Supplementary Note: Sequence variants of a nanobody directed at a bacterial four-helix bundle protein

The target was a four helix bundle protein from an Omnitrophica bacterium; the sequence used may be one domain of it.

Target sequence: MKVKDYKDLKIWQKGIEIADKIYTITDDFPKSELYGLTSQMRRAAVSVPSNIAEGFVRHYTKEYTQFLRLSLGSCAELETQLIISDKRKYVKNKKIEELIEDLNHEMRMLMSLVNSLSRDTSPESRGTNK

The site considered here combined helix residues (Lys10, Ile11, Phe56, Thr61, Tyr64, His105, Arg108, Met109, Ser112, Leu113, Ser116, Leu117) with loop residues, among them Met1, Lys2, Val3, Leu9, His59 and Arg119. It therefore offered apolar and aromatic surface interspersed with basic side chains.

The binder was a nanobody, a single antibody domain that usually contacts its target through three loops, CDR1 to CDR3. Both chains were numbered sequentially from their first residue.

Starting nanobody: EVQLQASGGGLVQAGGSLRLSCAASGSDFTFEFAAWYRQSPGKERELVAKSFVIGNEEADSVKGRFTISNDAAKNTVDLQMNSLKPEDTAVYYCNALFNSTDPSDDDHGDVWGQGTQVTVSS

Predicted structure:
């Protein structure tokens, strides 16, 4: 059965879960980070499911794939920020390891979908340099 | 372990029609992406049609003649092939990317079915 609603996509559901966990973890960050790492991480986390949803409602493979790649970029940004948070000792070890694994799982799912959507795509009929 | 089964091939006269079906065995068949491919002797496997998100796409070589669709009642992904030509002769394969990526489940990549032969005579 084909997925008909982006809310039924596992990649979207996982992205929502990750974003919720990021809000929880960053609640404990120093106040000095409110407009720094806290704000940046929350923005990156929200972007993951948001780009999946925006891409999903597009009717063309190229556009959907582009938005999924934006979600991948946000995942990589967020992973970097989680690693920085760990080095600053803002987060307990077990929580950070679990969240990084959640994020790596999300990235693997996104890459799998992007690879499948990109299979056998030919640029020859486009007449553009992309 | 999920396996895909492609069926509905056979011998047909040029101008005729066939309907291929792709079904999953033994589990919920919920997918983010499904596709039909074909391979003729001596040629690379090529994409024929794909069904994803809220859209479908058919390859330019079959557009207007082939249609991919989902049959919710049978839980299949079908390929309706009309106005068949001898050059459509090939083994047809189905492929799907499942919407289940539970870390305890090793089914993260593409799943392929065995092919079904389509032969179009002139």
């Amino acid at each position: 059965m084909k997925v008909k609603d982006y809310k039924d996509l596992k990649i979207w559901q996982k992205g929502i879960e990750i974003a919720d966990k990021i809000y929880t973890i960053t609640d404990d960050f120093p106040k000095s980070e409110l407009y720094g790492l806290t704000s940046q991480m929350r923005r990156a986390a929200v972007s993951v499911p948001s780009n999946i949803a925006e891409g999903f409602v597009r009717h063309y493979t190229k556009e959907y794939t582009q938005f999924l790649r934006l979600s991948l970029g946000s995942c990589a940004e967020l992973e970097t920020q989680l690693i920085i948070s760990d080095k600053r000792k803002y987060v307990k070890n077990k929580k950070i390891e679990e969240l990084i694994e959640d994020l790596n799982h999300e990235m693997r799912m996104l890459m799998s979908l992007v690879n499948s959507l990109s299979r056998d795509t030919s640029p020859e009929s486009r007449g553009t340099n992309k | 372990e999920v396996q895909l089964q492609a069926s509905g091939g056979g011998l047909v006269q040029a101008g005729g029609s066939l309907r291929l079906s792709c079904a999953a065995s033994g589990s919920d068949f919920t997918f983010e992406f499904a596709a039909w491919y074909r391979q003729s002797p001596g040629k690379e496997r090529e994409l024929v049609a794909k069904s994803f998100v809220i859209g479908n796409e058919e390859a330019d070589s079959v557009k207007g003649r082939f249609t991919i669709s989902n049959d919710a009642a049978k839980n299949t992904v079908d390929l309706q092939m009309n106005s068949l030509k001898p050059e459509d002769t090939a083994v047809y394969y189905c492929n799907a990317l499942f919407n289940s990526t539970d870390p305890s489940d090793d089914d993260h990549g593409d799943v392929w079915g065995q092919g079904t032969q389509v032969t179009v005579s002139s």

Structures and binding outcomes alike are in silico predictions, resting on a model's own rating of each interface; none was measured. The starting design had no confidently modelled pose. Each variant below was built on the reference, meaning the best design up to that point.

1. Variant F31M/E32Y/N99F changed two adjacent CDR1 residues and one in CDR3. Introducing these swaps was predicted to raise binding to the target, and all three entered the reference. Without a reliable starting pose, no earlier contacts could be compared. In the variant, Tyr32 lay against target Leu9 and its side chain hydrogen-bonded to the backbone of Lys10, while Phe99 rested on Met109. Met31 made no lasting contact. The new aromatic rings probably suited this partly apolar surface, but the three contributions could not be separated.

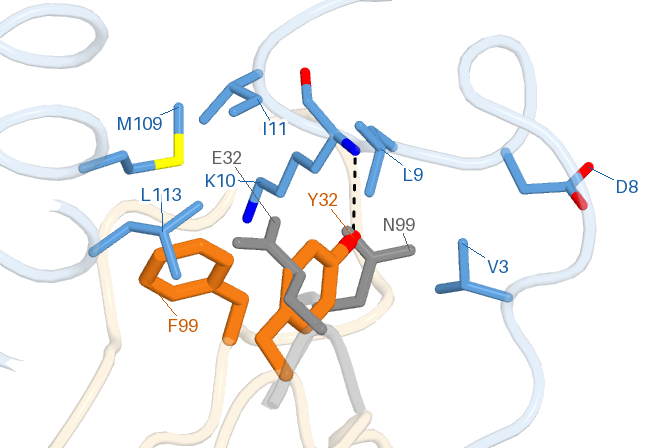
Close-up of the E32Y and N99F swaps, with the old side chains in gray, the new ones in orange and target residues, including Leu9, Lys10 and Met109, in blue. Throughout, dashed lines are the polar contacts of just the one model drawn; the description keeps to bonds found in a majority of the models.

2. Variant I54L/F99L placed leucine at one CDR2 and one CDR3 position. The target bound by this variant was predicted to associate far less readily than with the reference, which was retained. Ile54 had touched target Phe56, His59 and Tyr64, and Phe99 had covered Met109. The variant gave no trustworthy pose, so the fate of these contacts is unknown. Leucine is apolar, like both residues it replaced, so polarity does not explain the result.

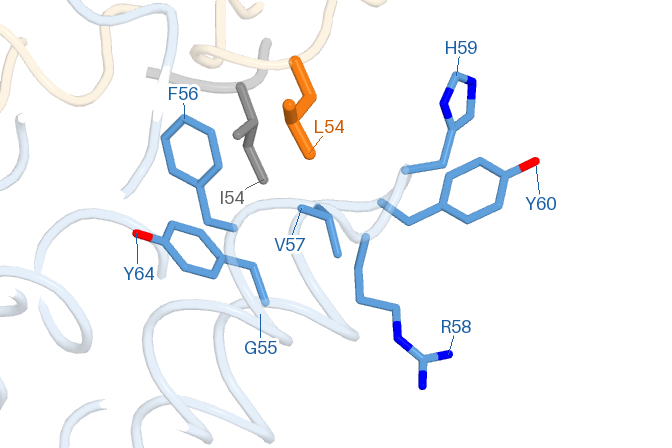
Close-up of the I54L swap, with target residues including Phe56, His59 and Tyr64.

3. Variant Y32E/F33Y altered neighbouring CDR1 residues, restoring the starting glutamate at position 32. Its affinity probably rose above that of the reference, and both swaps were kept. Glu32 only grazed target Met1, giving up Tyr32's contacts with Leu9 and Lys10. Tyr33 stayed against Ser116 and Leu117, as Phe33 had, and its side chain gained a hydrogen bond to the backbone of Ser116. Elsewhere, Phe99 reached Lys10 and Val53 reached Tyr64, while backbone hydrogen bonds from Asp102 and Asp105 to Lys10 were lost. Tyrosine probably helped by adding a polar contact while keeping an aromatic ring, although the paired swap leaves this unproven.

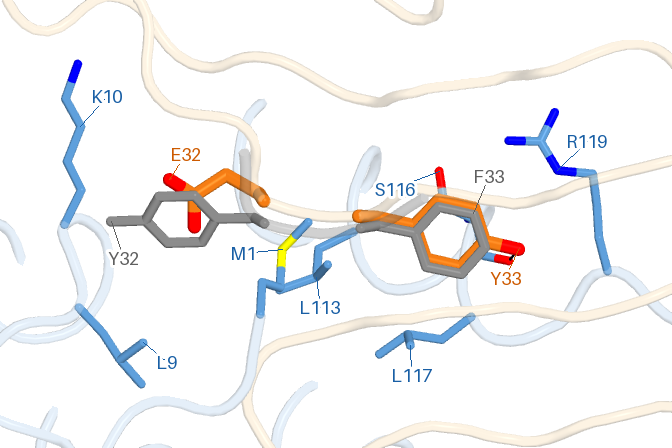
Close-up of the F33Y and Y32E swaps, with target residues including Met1, Lys10, Ser116 and Leu117.

4. Variant G55R/E57D changed two CDR2 residues. Annotation for G55R/E57D: strongly affinity-reducing, by prediction; the reference stood. Gly55 had made no steady contact, whereas the side chain of Arg55 hydrogen-bonded to the backbone of target Arg58 and lay against His59. Glu57 had hydrogen-bonded to Thr61; Asp57 instead met Thr121. The binder shifted, and Val53 lost Leu9 and Tyr64. The shorter aspartate may have been unable to keep the Thr61 contact, but the effect of Arg55 was not isolated.

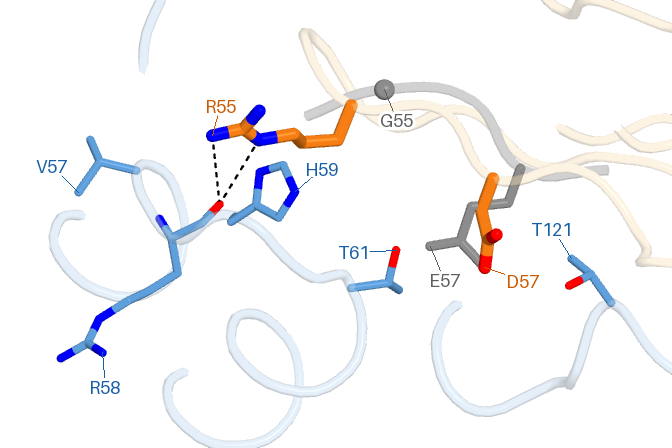
Close-up of the G55R and E57D swaps, with target residues including Arg58, His59, Thr61 and Thr121.

5. Variant V53P/F99L changed one CDR2 and one CDR3 residue. Introducing the pair was predicted to leave binding to the target about intact, and neither swap was adopted. Val53 had paired backbone to backbone with target Val3 and touched Val3, Leu9, Phe56 and Tyr64; Pro53 kept only Phe56. Leu99 retained Phe99's contacts with Lys10 and Met109. New hydrogen bonds ran from the side chains of Glu32 and Lys50 to the backbones of Lys10 and Arg119, respectively. These gains may have offset the losses at position 53.

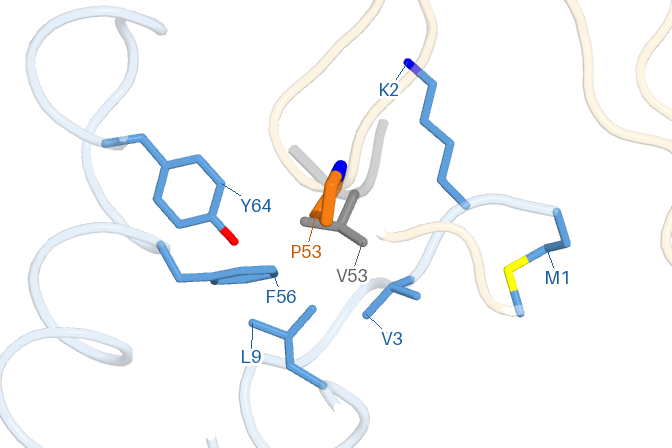
Close-up of the V53P swap, with target residues including Val3, Leu9, Phe56 and Tyr64.

6. Variant E32Q/I54L/D106E changed one residue in each CDR. The target bound by this variant was predicted to associate far more readily than with the reference, and all three swaps were carried forward. Gln32 made only light contact with target Met1 and Leu113. Leu54 kept Ile54's contacts with Phe56 and Tyr64 and added His59. Asp106 had touched His105 and formed a salt bridge with Arg108, though close to like-charged Glu101; Glu106 made no lasting contact. Phe99 also gained Leu113. The broader apolar contact of Leu54 may have contributed, but the swaps were not tested separately.

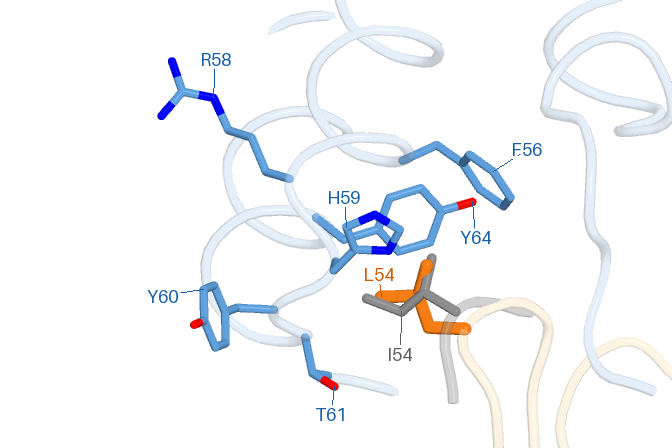
Close-up of the I54L swap, with target residues including Phe56, His59 and Tyr64.

7. Variant E58Y/G109F placed aromatic residues in CDR2 and CDR3. Its affinity probably sank far below that of the reference, which was unchanged. Neither Glu58 nor Gly109 had made a steady target contact, and the variant yielded no reliable pose. The contacts therefore do not explain the loss. The added bulk, particularly phenylalanine in place of glycine, may have disturbed the binder's own loops.

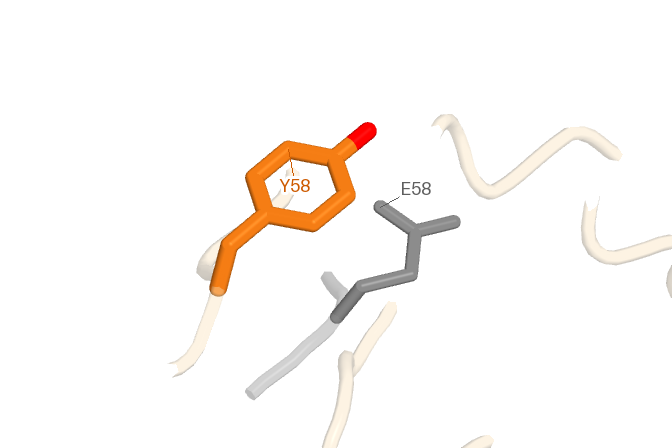
Close-up of the E58Y swap, with no target residue near enough to be drawn.

8. Variant Q32E/V53A returned glutamate to CDR1 position 32 and shortened a CDR2 side chain. Annotation for Q32E/V53A: affinity-enhancing, by prediction; both swaps joined the reference. Glu32 still brushed target Met1 and Leu113, and now Lys10 as well. Ala53 preserved the backbone pairing and contact with Val3 but gave up Leu9, Phe56 and Tyr64. Thr30 gained contact with Lys10, while Ser100 lost its backbone hydrogen bond there. A negative charge near Lys10 may have been favorable; the contacts do not show why the smaller Ala53 was acceptable.

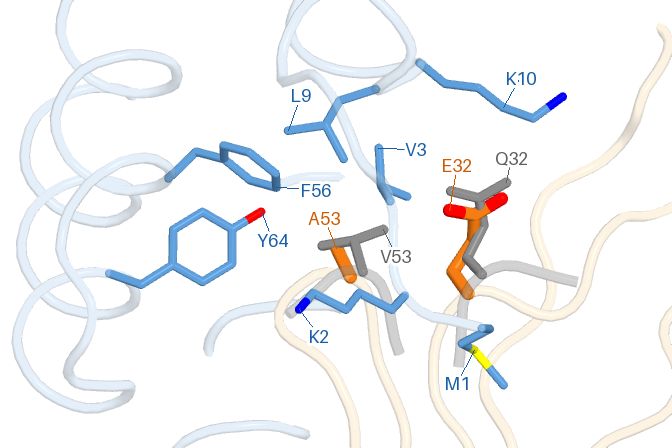
Close-up of the V53A and Q32E swaps, with target residues including Met1, Val3, Lys10 and Tyr64.

9. Variant S51G/F99N changed one CDR2 and one CDR3 residue. Introducing the pair was predicted to lower binding to the target greatly, and the reference was kept. Ser51's slight touch on target Met1 disappeared. Asn99 still met Lys10 and Met109 but lost Leu113. The pose moved: Tyr37 left Arg119, and Ala53 lost both its backbone pairing and its contact with Val3. Polar asparagine was probably less suited than phenylalanine to the apolar surface around Met109 and Leu113.

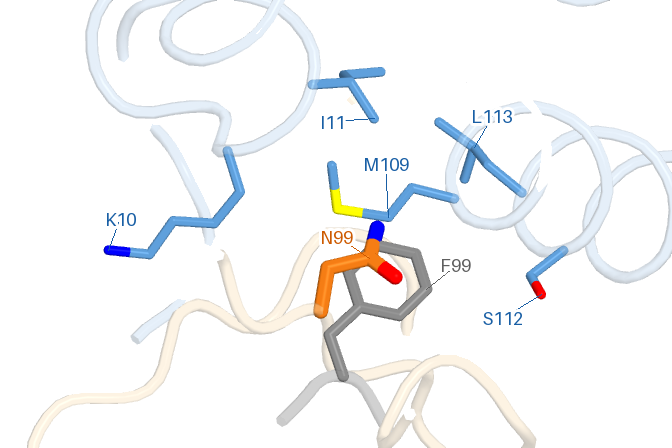
Close-up of the F99N swap, with target residues including Lys10, Met109 and Leu113.

10. Variant S51D/D107E/D110E altered one CDR2 and two CDR3 residues. The target bound by this variant was predicted to associate far less readily than with the reference, which remained in place. Asp51 lost the light touch on target Met1, and Glu107 lost Asp107's hydrogen bond to His105. Glu110 maintained the salt bridge with Arg119. The pose shifted, costing Thr30's contact with Lys10 and Ala53's pairing with Val3. The longer Glu107 may have fitted His105 poorly; in any case, preserving the charge at position 110 was not enough.

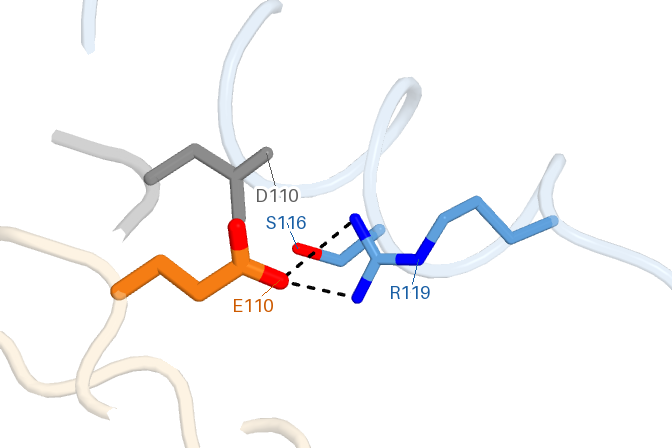
Close-up of the D110E swap, with target residues Ser116 and Arg119.

11. Variant F52I/F99M/E106D changed one CDR2 and two CDR3 residues. Its affinity probably fell far below that of the reference, and no swap was retained. Phe52 had covered target Thr61, Tyr64 and Leu117; Ile52 lost Tyr64. Met99 kept Lys10 and Met109 but exchanged Leu113 for Ile11. Asp106 kept the salt bridge that Glu106 made with Arg108 in the reference. The binder shifted, and Ala53 left Val3 for Phe56. Losing the aromatic ring at position 52 may have weakened the contact with Tyr64.

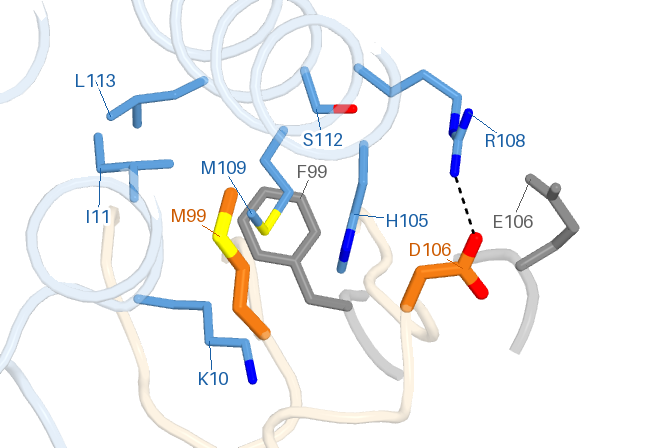
Close-up of the F99M and E106D swaps, with target residues including Lys10, Ile11, Arg108 and Met109.

12. Variant Y33R/L97R introduced arginine in CDR1 and CDR3. Annotation for Y33R/L97R: strongly affinity-reducing, by prediction; the reference did not change. Tyr33 had touched target Ser116 and Leu117 and hydrogen-bonded to the backbone of Ser116, while Leu97 had rested on Ser112 and Leu113. No dependable pose was obtained for the variant. Charged side chains were probably poorly matched to the apolar leucines here.

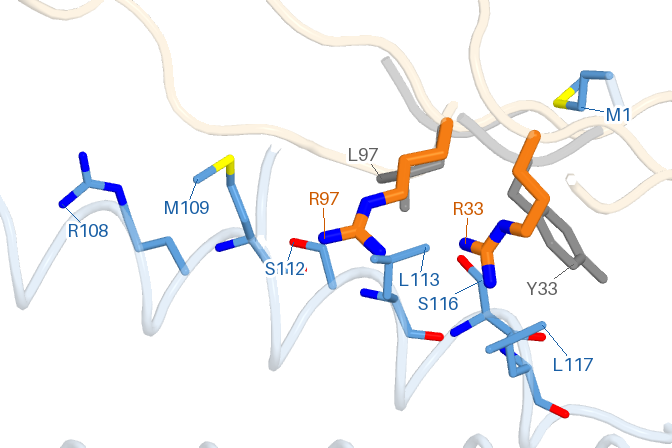
Close-up of the Y33R and L97R swaps, with the variant laid onto the earlier design's pose and target residues including Ser112, Leu113, Ser116 and Leu117.

13. Variant E32N/S51N placed asparagine in CDR1 and CDR2. Introducing the pair was predicted to lower binding to the target sharply, so the reference persisted. Asn32 lightly touched target Leu9 and Leu113, losing Met1 and Lys10, and Asn51 lost Ser51's touch on Met1. In the shifted pose, Lys50 gained Thr61 and a side-chain hydrogen bond to the backbone of Leu117, but Ala53's pairing with Val3 was lost. Removing the negative charge near Lys10 may have contributed, although uncharged Gln32 had been accepted earlier alongside other swaps.

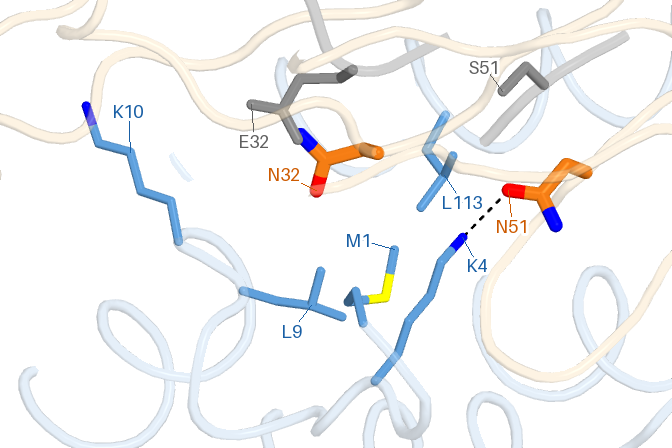
Close-up of the E32N and S51N swaps, with target residues including Met1, Leu9, Lys10 and Leu113.

14. Variant S51T/F99G/E106D changed one CDR2 and two CDR3 residues. The target bound by this variant was predicted to associate far less readily than with the reference, which was preserved. Thr51 gained contact and a hydrogen bond with target Lys2. Gly99 retained only a faint touch on Lys10, losing Met109 and Leu113, and Asp106 lost the salt bridge with Arg108. The pose shifted, and Met31 paired through its backbone with Met1 and Val3. Glycine, having no side chain, probably left the surface formerly covered by Phe99 exposed.

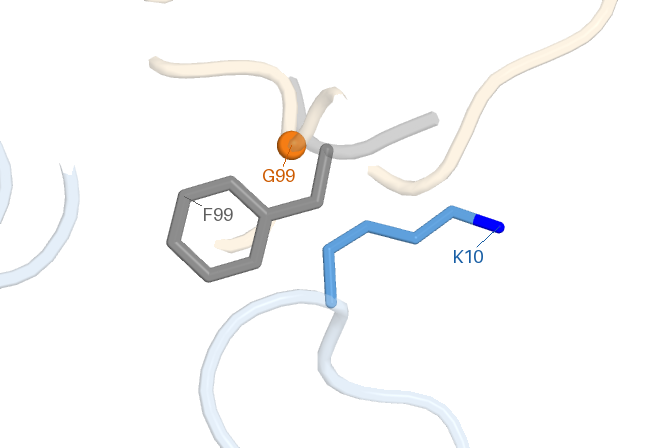
Close-up of the F99G swap, with the old binder laid onto the new pose and target residue Lys10.

15. Variant Y33M/L54Q changed one CDR1 and one CDR2 residue. Its affinity probably dropped far below that of the reference, and neither swap was kept. Met33 still met target Ser116 but lost Leu117 and the hydrogen bond to the backbone of Ser116. Gln54 stayed against Phe56 and Tyr64 and added side-chain hydrogen bonds to the backbones of Gly55 and Phe56. Phe99 lost Leu113. Methionine has no hydroxyl group, which may explain the lost hydrogen bond at position 33.

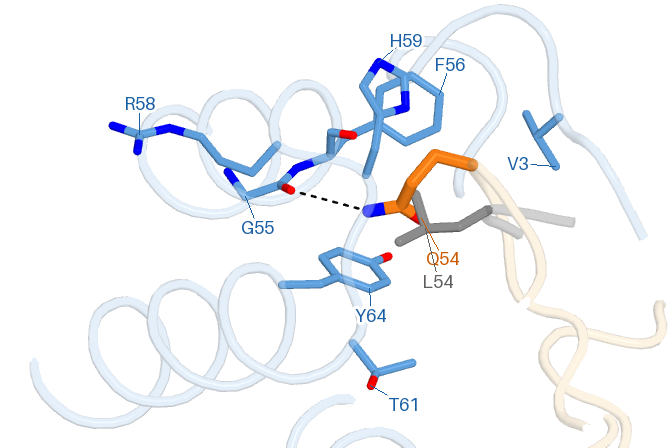
Close-up of the L54Q swap, with target residues including Gly55, Phe56 and Tyr64.

16. Variant L54N/L97R changed one CDR2 and one CDR3 residue. Annotation for L54N/L97R: strongly affinity-reducing, by prediction; the reference held. Asn54 kept target Phe56 but lost Tyr64, while its backbone hydrogen-bonded to His59. Arg97 formed hydrogen bonds with Ser116 and the backbone of Ser112, but lost Leu113 and sat near Arg119. The pose shifted, and Ala53's pairing with Val3 disappeared. Repulsion between Arg97 and Arg119 may have outweighed the added hydrogen bonds.

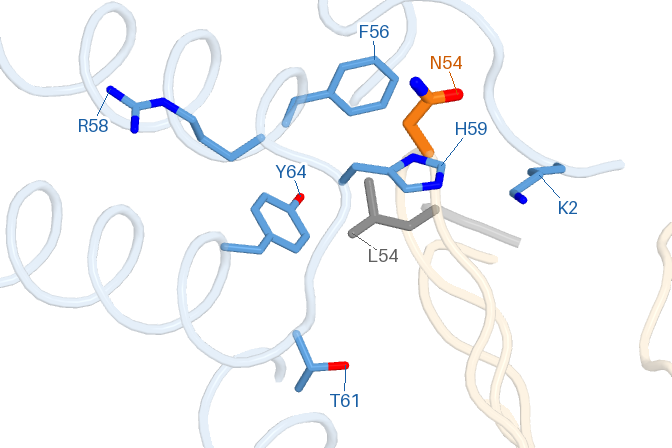
Close-up of the L54N swap, with target residues including Phe56, His59 and Tyr64.

17. Variant T30I/L54W/F99W changed one residue in each CDR. Introducing these swaps was predicted to lower binding to the target greatly, and none was adopted. Ile30 exchanged target Lys10 for light touches on Met1, Val3 and Asp8. Trp54 kept Phe56 and Tyr64 and added His59; Trp99 kept Lys10, Met109 and Leu113 and added Ile11. The pose nevertheless shifted, with Phe52 losing Tyr64 and Asn70 losing Met1. The extra bulk of tryptophan may have displaced the binder, so that local gains did not help overall.

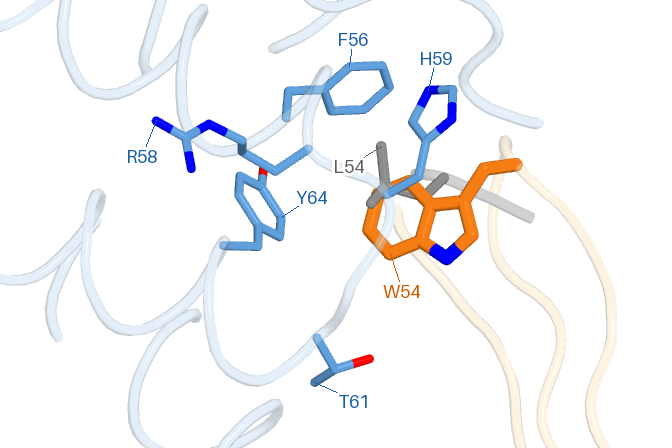
Close-up of the L54W swap, with target residues including Phe56, His59 and Tyr64.

The best design overall was the variant from paragraph 8. It was predicted to bind far better than the start, through a confidently modelled interface, and differed from it by F31M/F33Y/V53A/I54L/N99F/D106E.

Final nanobody: EVQLQASGGGLVQAGGSLRLSCAASGSDFTMEYAAWYRQSPGKERELVAKSFALGNEEADSVKGRFTISNDAAKNTVDLQMNSLKPEDTAVYYCNALFFSTDPSDEDHGDVWGQGTQVTVSS

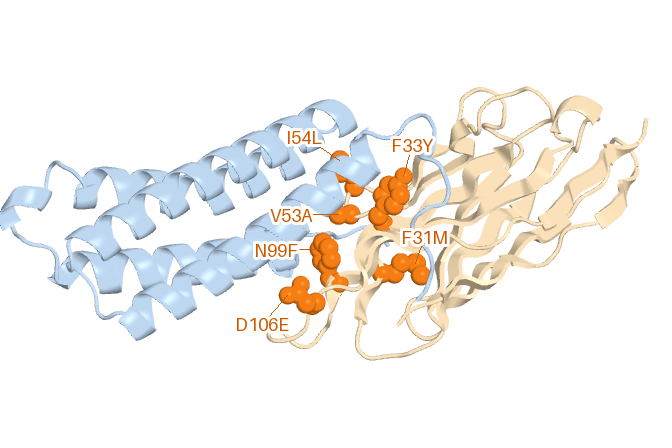
The whole final complex, with the target in pale blue, the binder in pale orange and the side chains that differ from the start as orange spheres.

What this target wants from a binder, according to these predictions, is an apolar and aromatic core bordered by acidic side chains. Every variant combined several swaps, so none of the preferences below was isolated.

In the core, the predictions favor phenylalanine at position 99, against target Lys10, Met109 and Leu113. Leucine there gave mixed results, and asparagine, methionine, glycine and tryptophan appeared only in much weaker variants. Leucine is favored at position 54, facing Phe56 and Tyr64, and at position 97, facing Ser112 and Leu113. Tyr33 combines ring contact with a hydrogen bond to the backbone of Ser116, and Phe52 covers Thr61, Tyr64 and Leu117.

At the edges, Glu106 and Asp110 pair with Arg108 and Arg119, Asp107 hydrogen-bonds to His105, and Glu57 does so to Thr61. Position 53 seems to need little side chain: alanine sufficed while its backbone paired with Val3. Ser51 barely contacts the target, yet all four replacements appeared in much weaker variants, for reasons the contacts leave open.

The predictions advise against arginine at positions 33 and 97, polar replacements at 54 and 99, and extra bulk where the fit is already close. They also caution that added local contacts are a poor guide when the whole pose shifts.